Changes to a minibinder against a Fis family transcriptional regulator

The target was a Fis family transcriptional regulator from Burkholderiaceae.

Target sequence: MPGKSRTRKHTPPAMSPLLRALTFSRAAHEPITQAMLLQCYTGLDAFRRGRGSRELFTTLERQLLIAEELCRLGYHPDDIADVQEAHAAMMHIDAAEKETGVWVMGDADYAWVCVAFKLFGRQLSVASLEGIAKAEARMVEGLLSAKRRIASAEVAT

Starting binder: MKIKWSEWFLDIFMRQVNENGDKFSDFDDDDDTGDDILELYAEAVEAVEDNSDEDSIILLIILLLFF

Here is the predicted structure of the unmutated complex.
Amino acid sequence: MPGKSRTRKHTPPAMSPLLRALTFSRAAHEPITQAMLLQCYTGLDAFRRGRGSRELFTTLERQLLIAEELCRLGYHPDDIADVQEAHAAMMHIDAAEKETGVWVMGDADYAWVCVAFKLFGRQLSVASLEGIAKAEARMVEGLLSAKRRIASAEVAT
Amino acid sequence: MKIKWSEWFLDIFMRQVNENGDKFSDFDDDDDTGDDILELYAEAVEAVEDNSDEDSIILLIILLLFF
């Protein structure tokens, strides 16, 4: 009887015990983390080749936000500044697209994003899927807080 | 600061999620699809943070790979 199922939530019905055990097994960790890294590198390559898009931009920045939260959870925490430089690079790319209509990543921006994704790869090699999900949860909390602040500011005006 | 990046990214994220939702939905063409997805995230996040719910962890990993 592998894994312990604890279904006490209002969420949709639980996945099968076998699928749950496979997801948390060491054997499932590498395919999932390799898929995450593949998203990063294919998106980065697309931007360098002038084939960037808002969909790819959103994916890359979400991954950088998760990397930042992984730093805060203790996964290579001393490297958080490299992630923050990559965020600044992404803001620069977005600003340029608003002016030109084209998603292009310049050499300096590319270098910073590459540094951050190499860090992300090191984080994924040691973080459990639970740790990755917790980092994602903290990123989403930031978005929910921003949404509440914007809603509150609109009422107060 | 984290607040500035969250506000900036929220706008981009919601626009992209709404665009994806329009592609999926033939029954409902109004603009509340992004709010529904963010509510799904919020429920999963709460379950993960309160008691490390395994089903919600799996959901978050799935959402990460697709969004």

No binding measurements enter this account; every structure and outcome is a prediction.

The first step was I3V, and in its presence predicted binding appeared essentially unaffected. In the binder's opening loop, I3 had only grazed target R149, and the shorter valine made no lasting contact. The starting design remained the current lead.

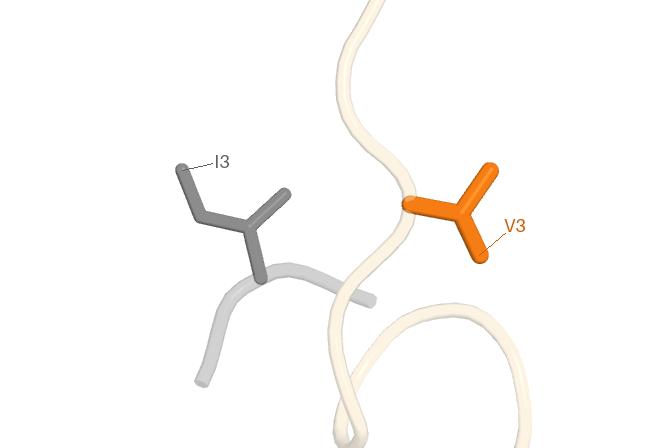
I3V, with the old binder overlaid on the new pose and no target residue near enough to draw; close-ups show old side chains in gray, new ones in orange and target residues in blue. These views use one predicted model apiece and draw its polar contacts as dashes; the text follows the consensus of the predictions, so the two can differ.

Taken together, L38A, L63P and L64I appeared to disfavor binding in the model, and were dropped. L38, in helix 2, had rested against target L144 and K147. In helix 3, L63 had hardly reached the target, while L64 had lain against target M36, R62, I66 and E136. The variant could not be placed reliably. Proline may have disrupted the helix, but no one change could be blamed.

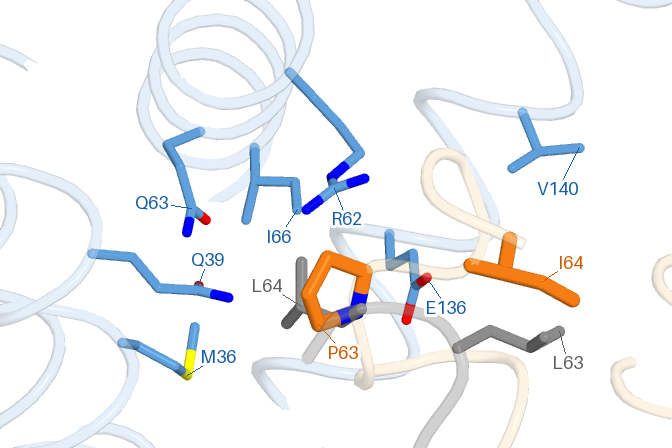
L64I and L63P, overlaid on the earlier design's pose, near target M36, R62, I66 and E136.

With W5P and N51E installed, the binder was predicted to be about equivalent, and neither was kept. W5, in helix 1, had covered target Q84, H87 and M91, whereas proline met only H87. Loop position 51 stayed clear of the target either way. The large tryptophan therefore seemed dispensable.

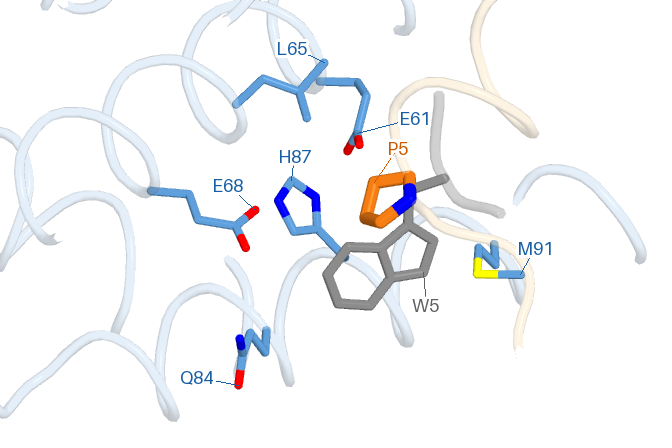
W5P beside target Q84, H87 and M91.

Modeling suggested that, upon W5P and L64V, the binder gained affinity, and this became the current lead. P5 again touched only target H87. Valine gave up leucine's contacts with target M36 and I66 but kept those with R62 and E136, including a backbone hydrogen bond to R62. Nearby, binder I61 gained target L129 and E136, while binder Y41 lost E136. A smaller side chain may have let helix 3 settle differently, although L64V was never tested alone.

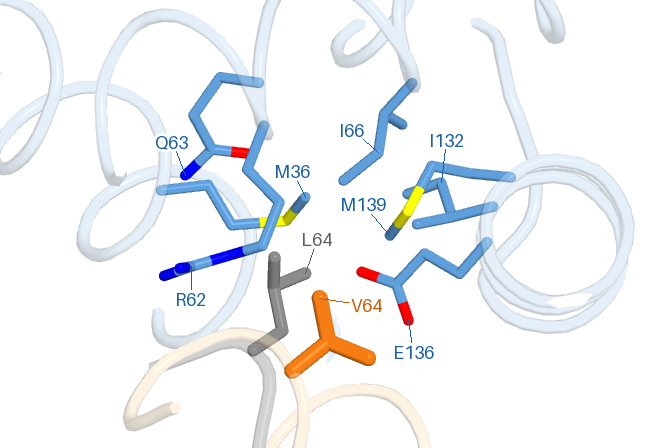
L64V among target M36, R62, I66 and E136.

In the presence of F13Y, predicted binding appeared diminished, so the current lead stood. Both rings, in helix 1, merely brushed target T58. Binder Q16 lost its hydrogen bond to the backbone of target E55, but the contacts gave no clear reason why the added hydroxyl was unwelcome.

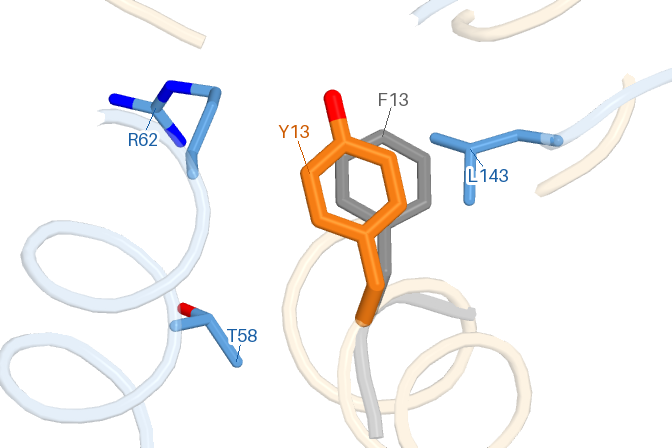
F13Y near target T58, R62 and L143.

As a group, S6D, E54P and F67L appeared binding-neutral in the model and were not adopted. In helix 1, aspartate traded serine's contact with target G142 for A146 and a salt bridge to R149. In helix 3, proline largely withdrew from target F24, and the terminal leucine lost F67's backbone hydrogen bond to target R62. Gains and losses may have cancelled.

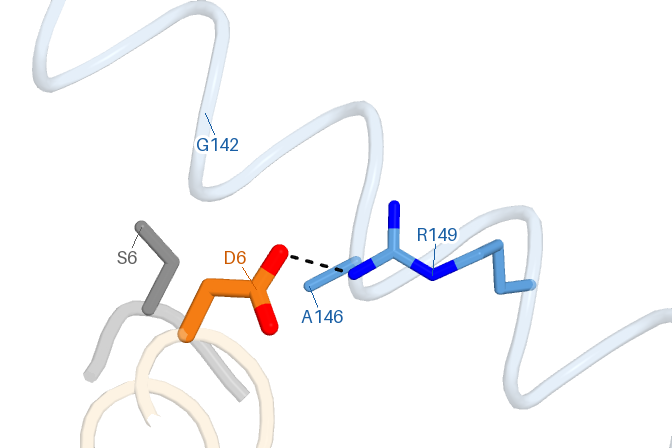
S6D beside target G142, A146 and R149.

With E54I and F67D installed, the binder was predicted to be far inferior, and both were discarded. E54 had leaned on target F24, and F67 had hydrogen-bonded through its backbone to target R62. No dependable pose emerged. Both positions had accepted other residues in the preceding step, so these particular side chains were suspect, though their effects could not be separated.

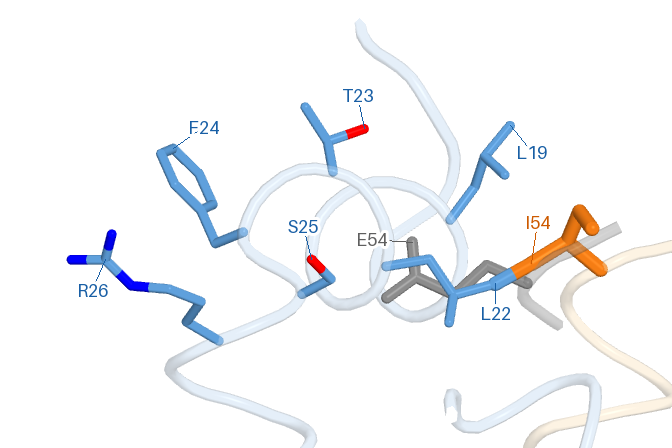
E54I near target L19, T23, F24 and R26.

Modeling suggested that, upon L60F, the binder lost affinity, leaving the current lead in place. L60, in helix 3, had touched target A133, and the ring reached E136 and A137 as well. However, binder E54, I57 and V64 lost their packing against target F24, A133 and R62, respectively. The extra bulk may have propped the helix away from the surface.

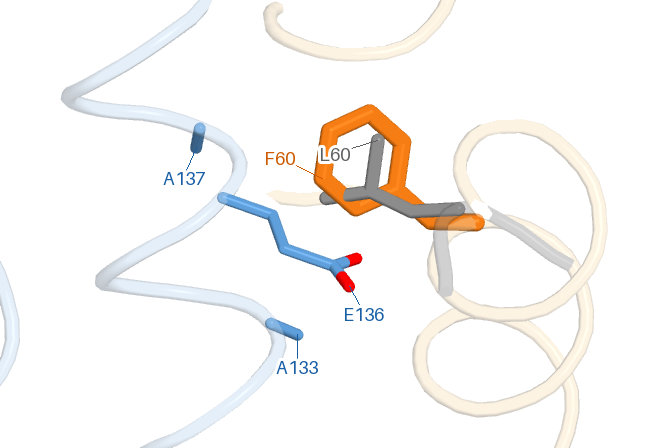
L60F against target A133, E136 and A137.

In the presence of F13L, predicted binding appeared greatly diminished, and the change was rejected. F13 had only skimmed target T58, yet the leucine variant had no trustworthy pose. Since tyrosine had also fared worse, phenylalanine's particular shape may have mattered, perhaps by supporting the binder's own fold.

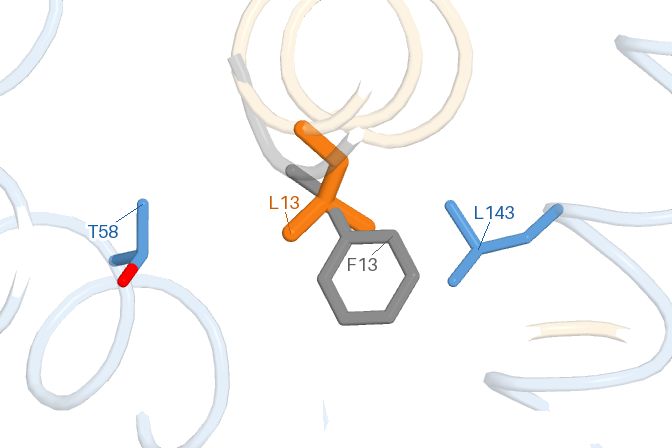
F13L near target T58 and L143.

Taken together, R15M and L38R appeared to disfavor binding strongly in the model, and neither was retained. R15, in helix 1, had lain against target R54 despite their like charges, and L38 against target L143 and K147. The model could not position the variant with confidence. Arginine at 38 would put positive charge beside a leucine and a lysine, plausibly a poor match, but R15M may also have contributed.

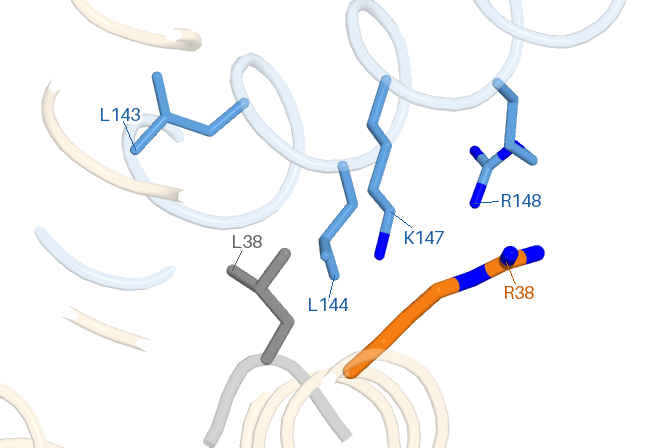
L38R near target L143, L144, K147 and R148.

With L10A installed, the binder was predicted to be inferior, so leucine stayed. From helix 1, L10 had spanned target L143, A146 and K147, while alanine reached only A146. Binder D35 also lost its salt bridge to target K147. New contacts from binder F13, M14 and V48 apparently could not replace the leucine's nonpolar coverage.

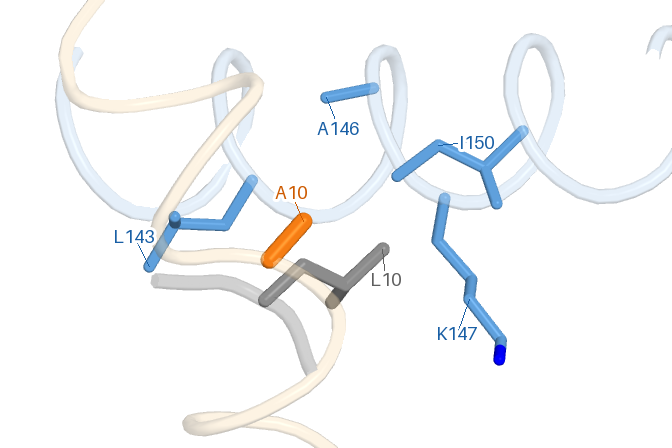
L10A beside target L143, A146, K147 and I150.

Modeling suggested that, upon L65Q, the binder gained affinity, giving a new current lead. At the end of helix 3, leucine had contacted target A35, M36 and Q39. Glutamine let go of A35 and Q39, kept M36 and the backbone hydrogen bond to target R62, and added hydrogen bonds to target Q63 and E136. Its amide can both donate and accept, which probably suited these polar neighbors better than a hydrocarbon.

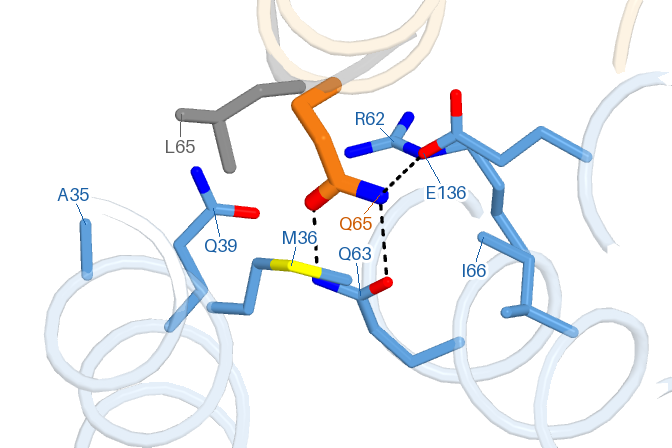
L65Q among target M36, Q39, R62, Q63 and E136.

In the presence of W8F, predicted binding appeared enhanced, and the change joined the current lead. Phenylalanine, in helix 1, kept tryptophan's packing against target F57, E61, M90, M91 and D94, but lost the hydrogen bond to D94. Binder I12 gained target E61 and binder F13 settled against target T58, although binder Q16 lost its hydrogen bond to target E55. A snugger fit of the smaller ring may have outweighed the lost bonds.

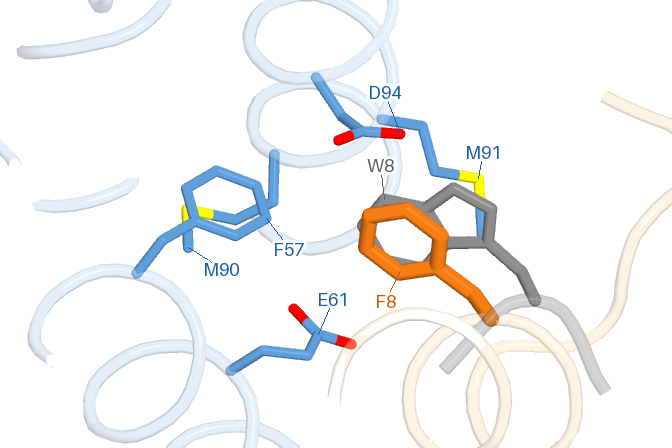
W8F among target F57, E61, M90, M91 and D94.

As a group, F9Y, D11R and E49Q appeared to favor binding in the model, and all were carried forward. In helix 1, Y9 kept phenylalanine's contacts with target T58, E61, R62, L65 and L143, while R11 lost aspartate's faint contact with target K98. In helix 2, E49 had faced the like charge of target E141, and glutamine hydrogen-bonded to it instead. Binder E7 and D55 lost salt bridges to target R149 and R20. Relief of repulsion was a plausible explanation, but no change was isolated.

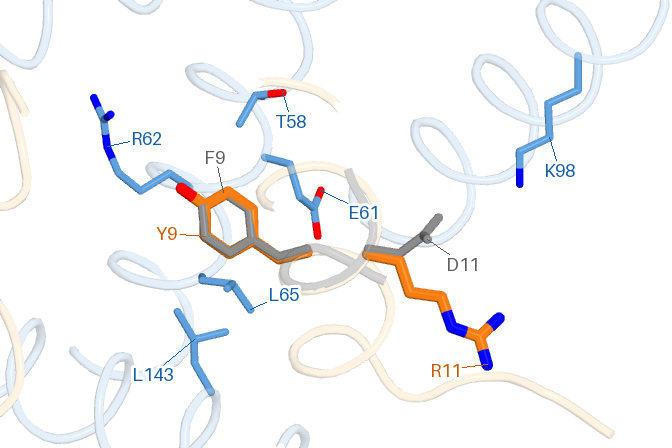
F9Y and D11R near target T58, E61, R62, L65, K98 and L143.

With E54M and I61W installed, the binder was predicted to be far inferior, and the current lead was kept. E54 had touched target F24, while I61, also in helix 3, had nestled among target L129, I132, A133 and E136. The variant's placement was unreliable. Tryptophan may have overfilled that site, though E54M could not be cleared.

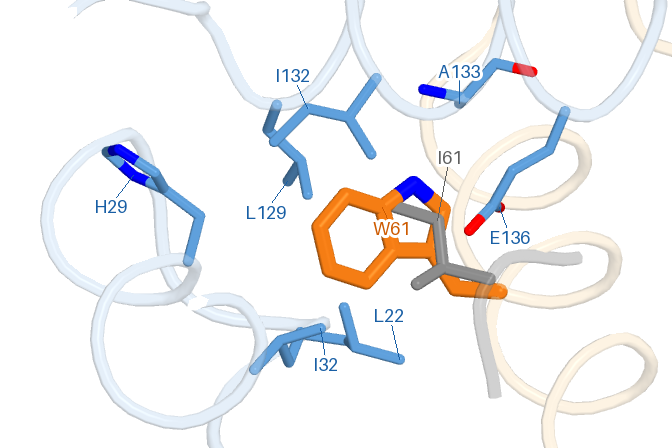
I61W among target I32, L129, I132, A133 and E136.

Modeling suggested that, upon V45I, the binder lost affinity, and valine was retained. Both side chains, in helix 2, met target A137 and V140. Binder L38 and I58 picked up contacts, but Q49 lost its hydrogen bond to target E141 and I57 left target A133. The extra carbon may have nudged the helices out of their preferred seating.

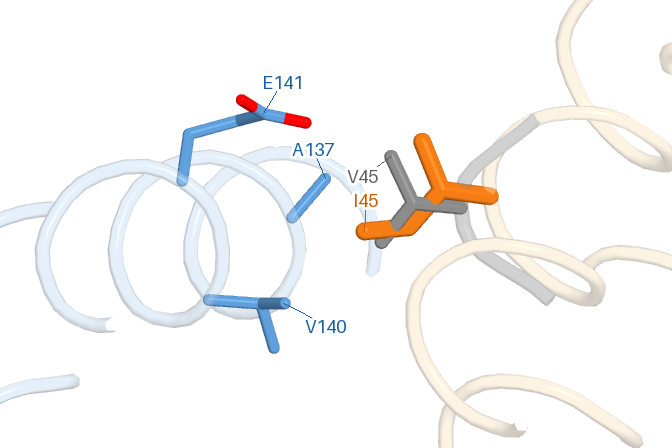
V45I beside target A137, V140 and E141.

The best design carried W5P, W8F, F9Y, D11R, E49Q, L64V and L65Q. It was predicted to be far better than the start, with a confidently modeled interface.

Final binder: MKIKPSEFYLRIFMRQVNENGDKFSDFDDDDDTGDDILELYAEAVEAVQDNSDEDSIILLIILVQFF

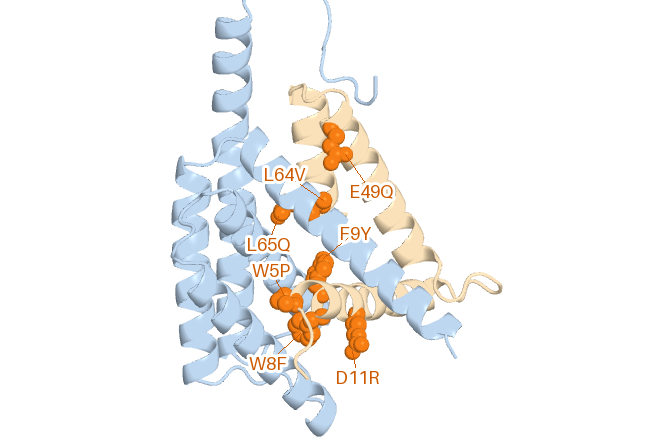
The whole final complex, with the target pale blue, the binder pale orange and side chains that differ from the start as orange spheres.

The predictions favored a nonpolar interface of well-matched side chains. In binder helix 1, that meant phenylalanine at 8 against target F57, M90 and M91, an aromatic ring at 9 beside target L65 and L143, leucine at 10 over target A146 and K147, and phenylalanine at 13 despite its sparse contacts. Along target L129 to L143, they favored aliphatic binder residues: L38, V45, L60, I61 and V64, with the evidence clearest at 45 and 60.

At polar sites, they favored glutamine at binder position 65, facing target R62, Q63 and E136, and more tentatively at 49, facing target E141. They argued against added bulk at binder positions 45 and 60, trimming L10 to alanine, and tyrosine or leucine at 13. Tryptophan at 61, arginine at 38 and proline at 63 were also suspect, though each was seen only alongside other changes.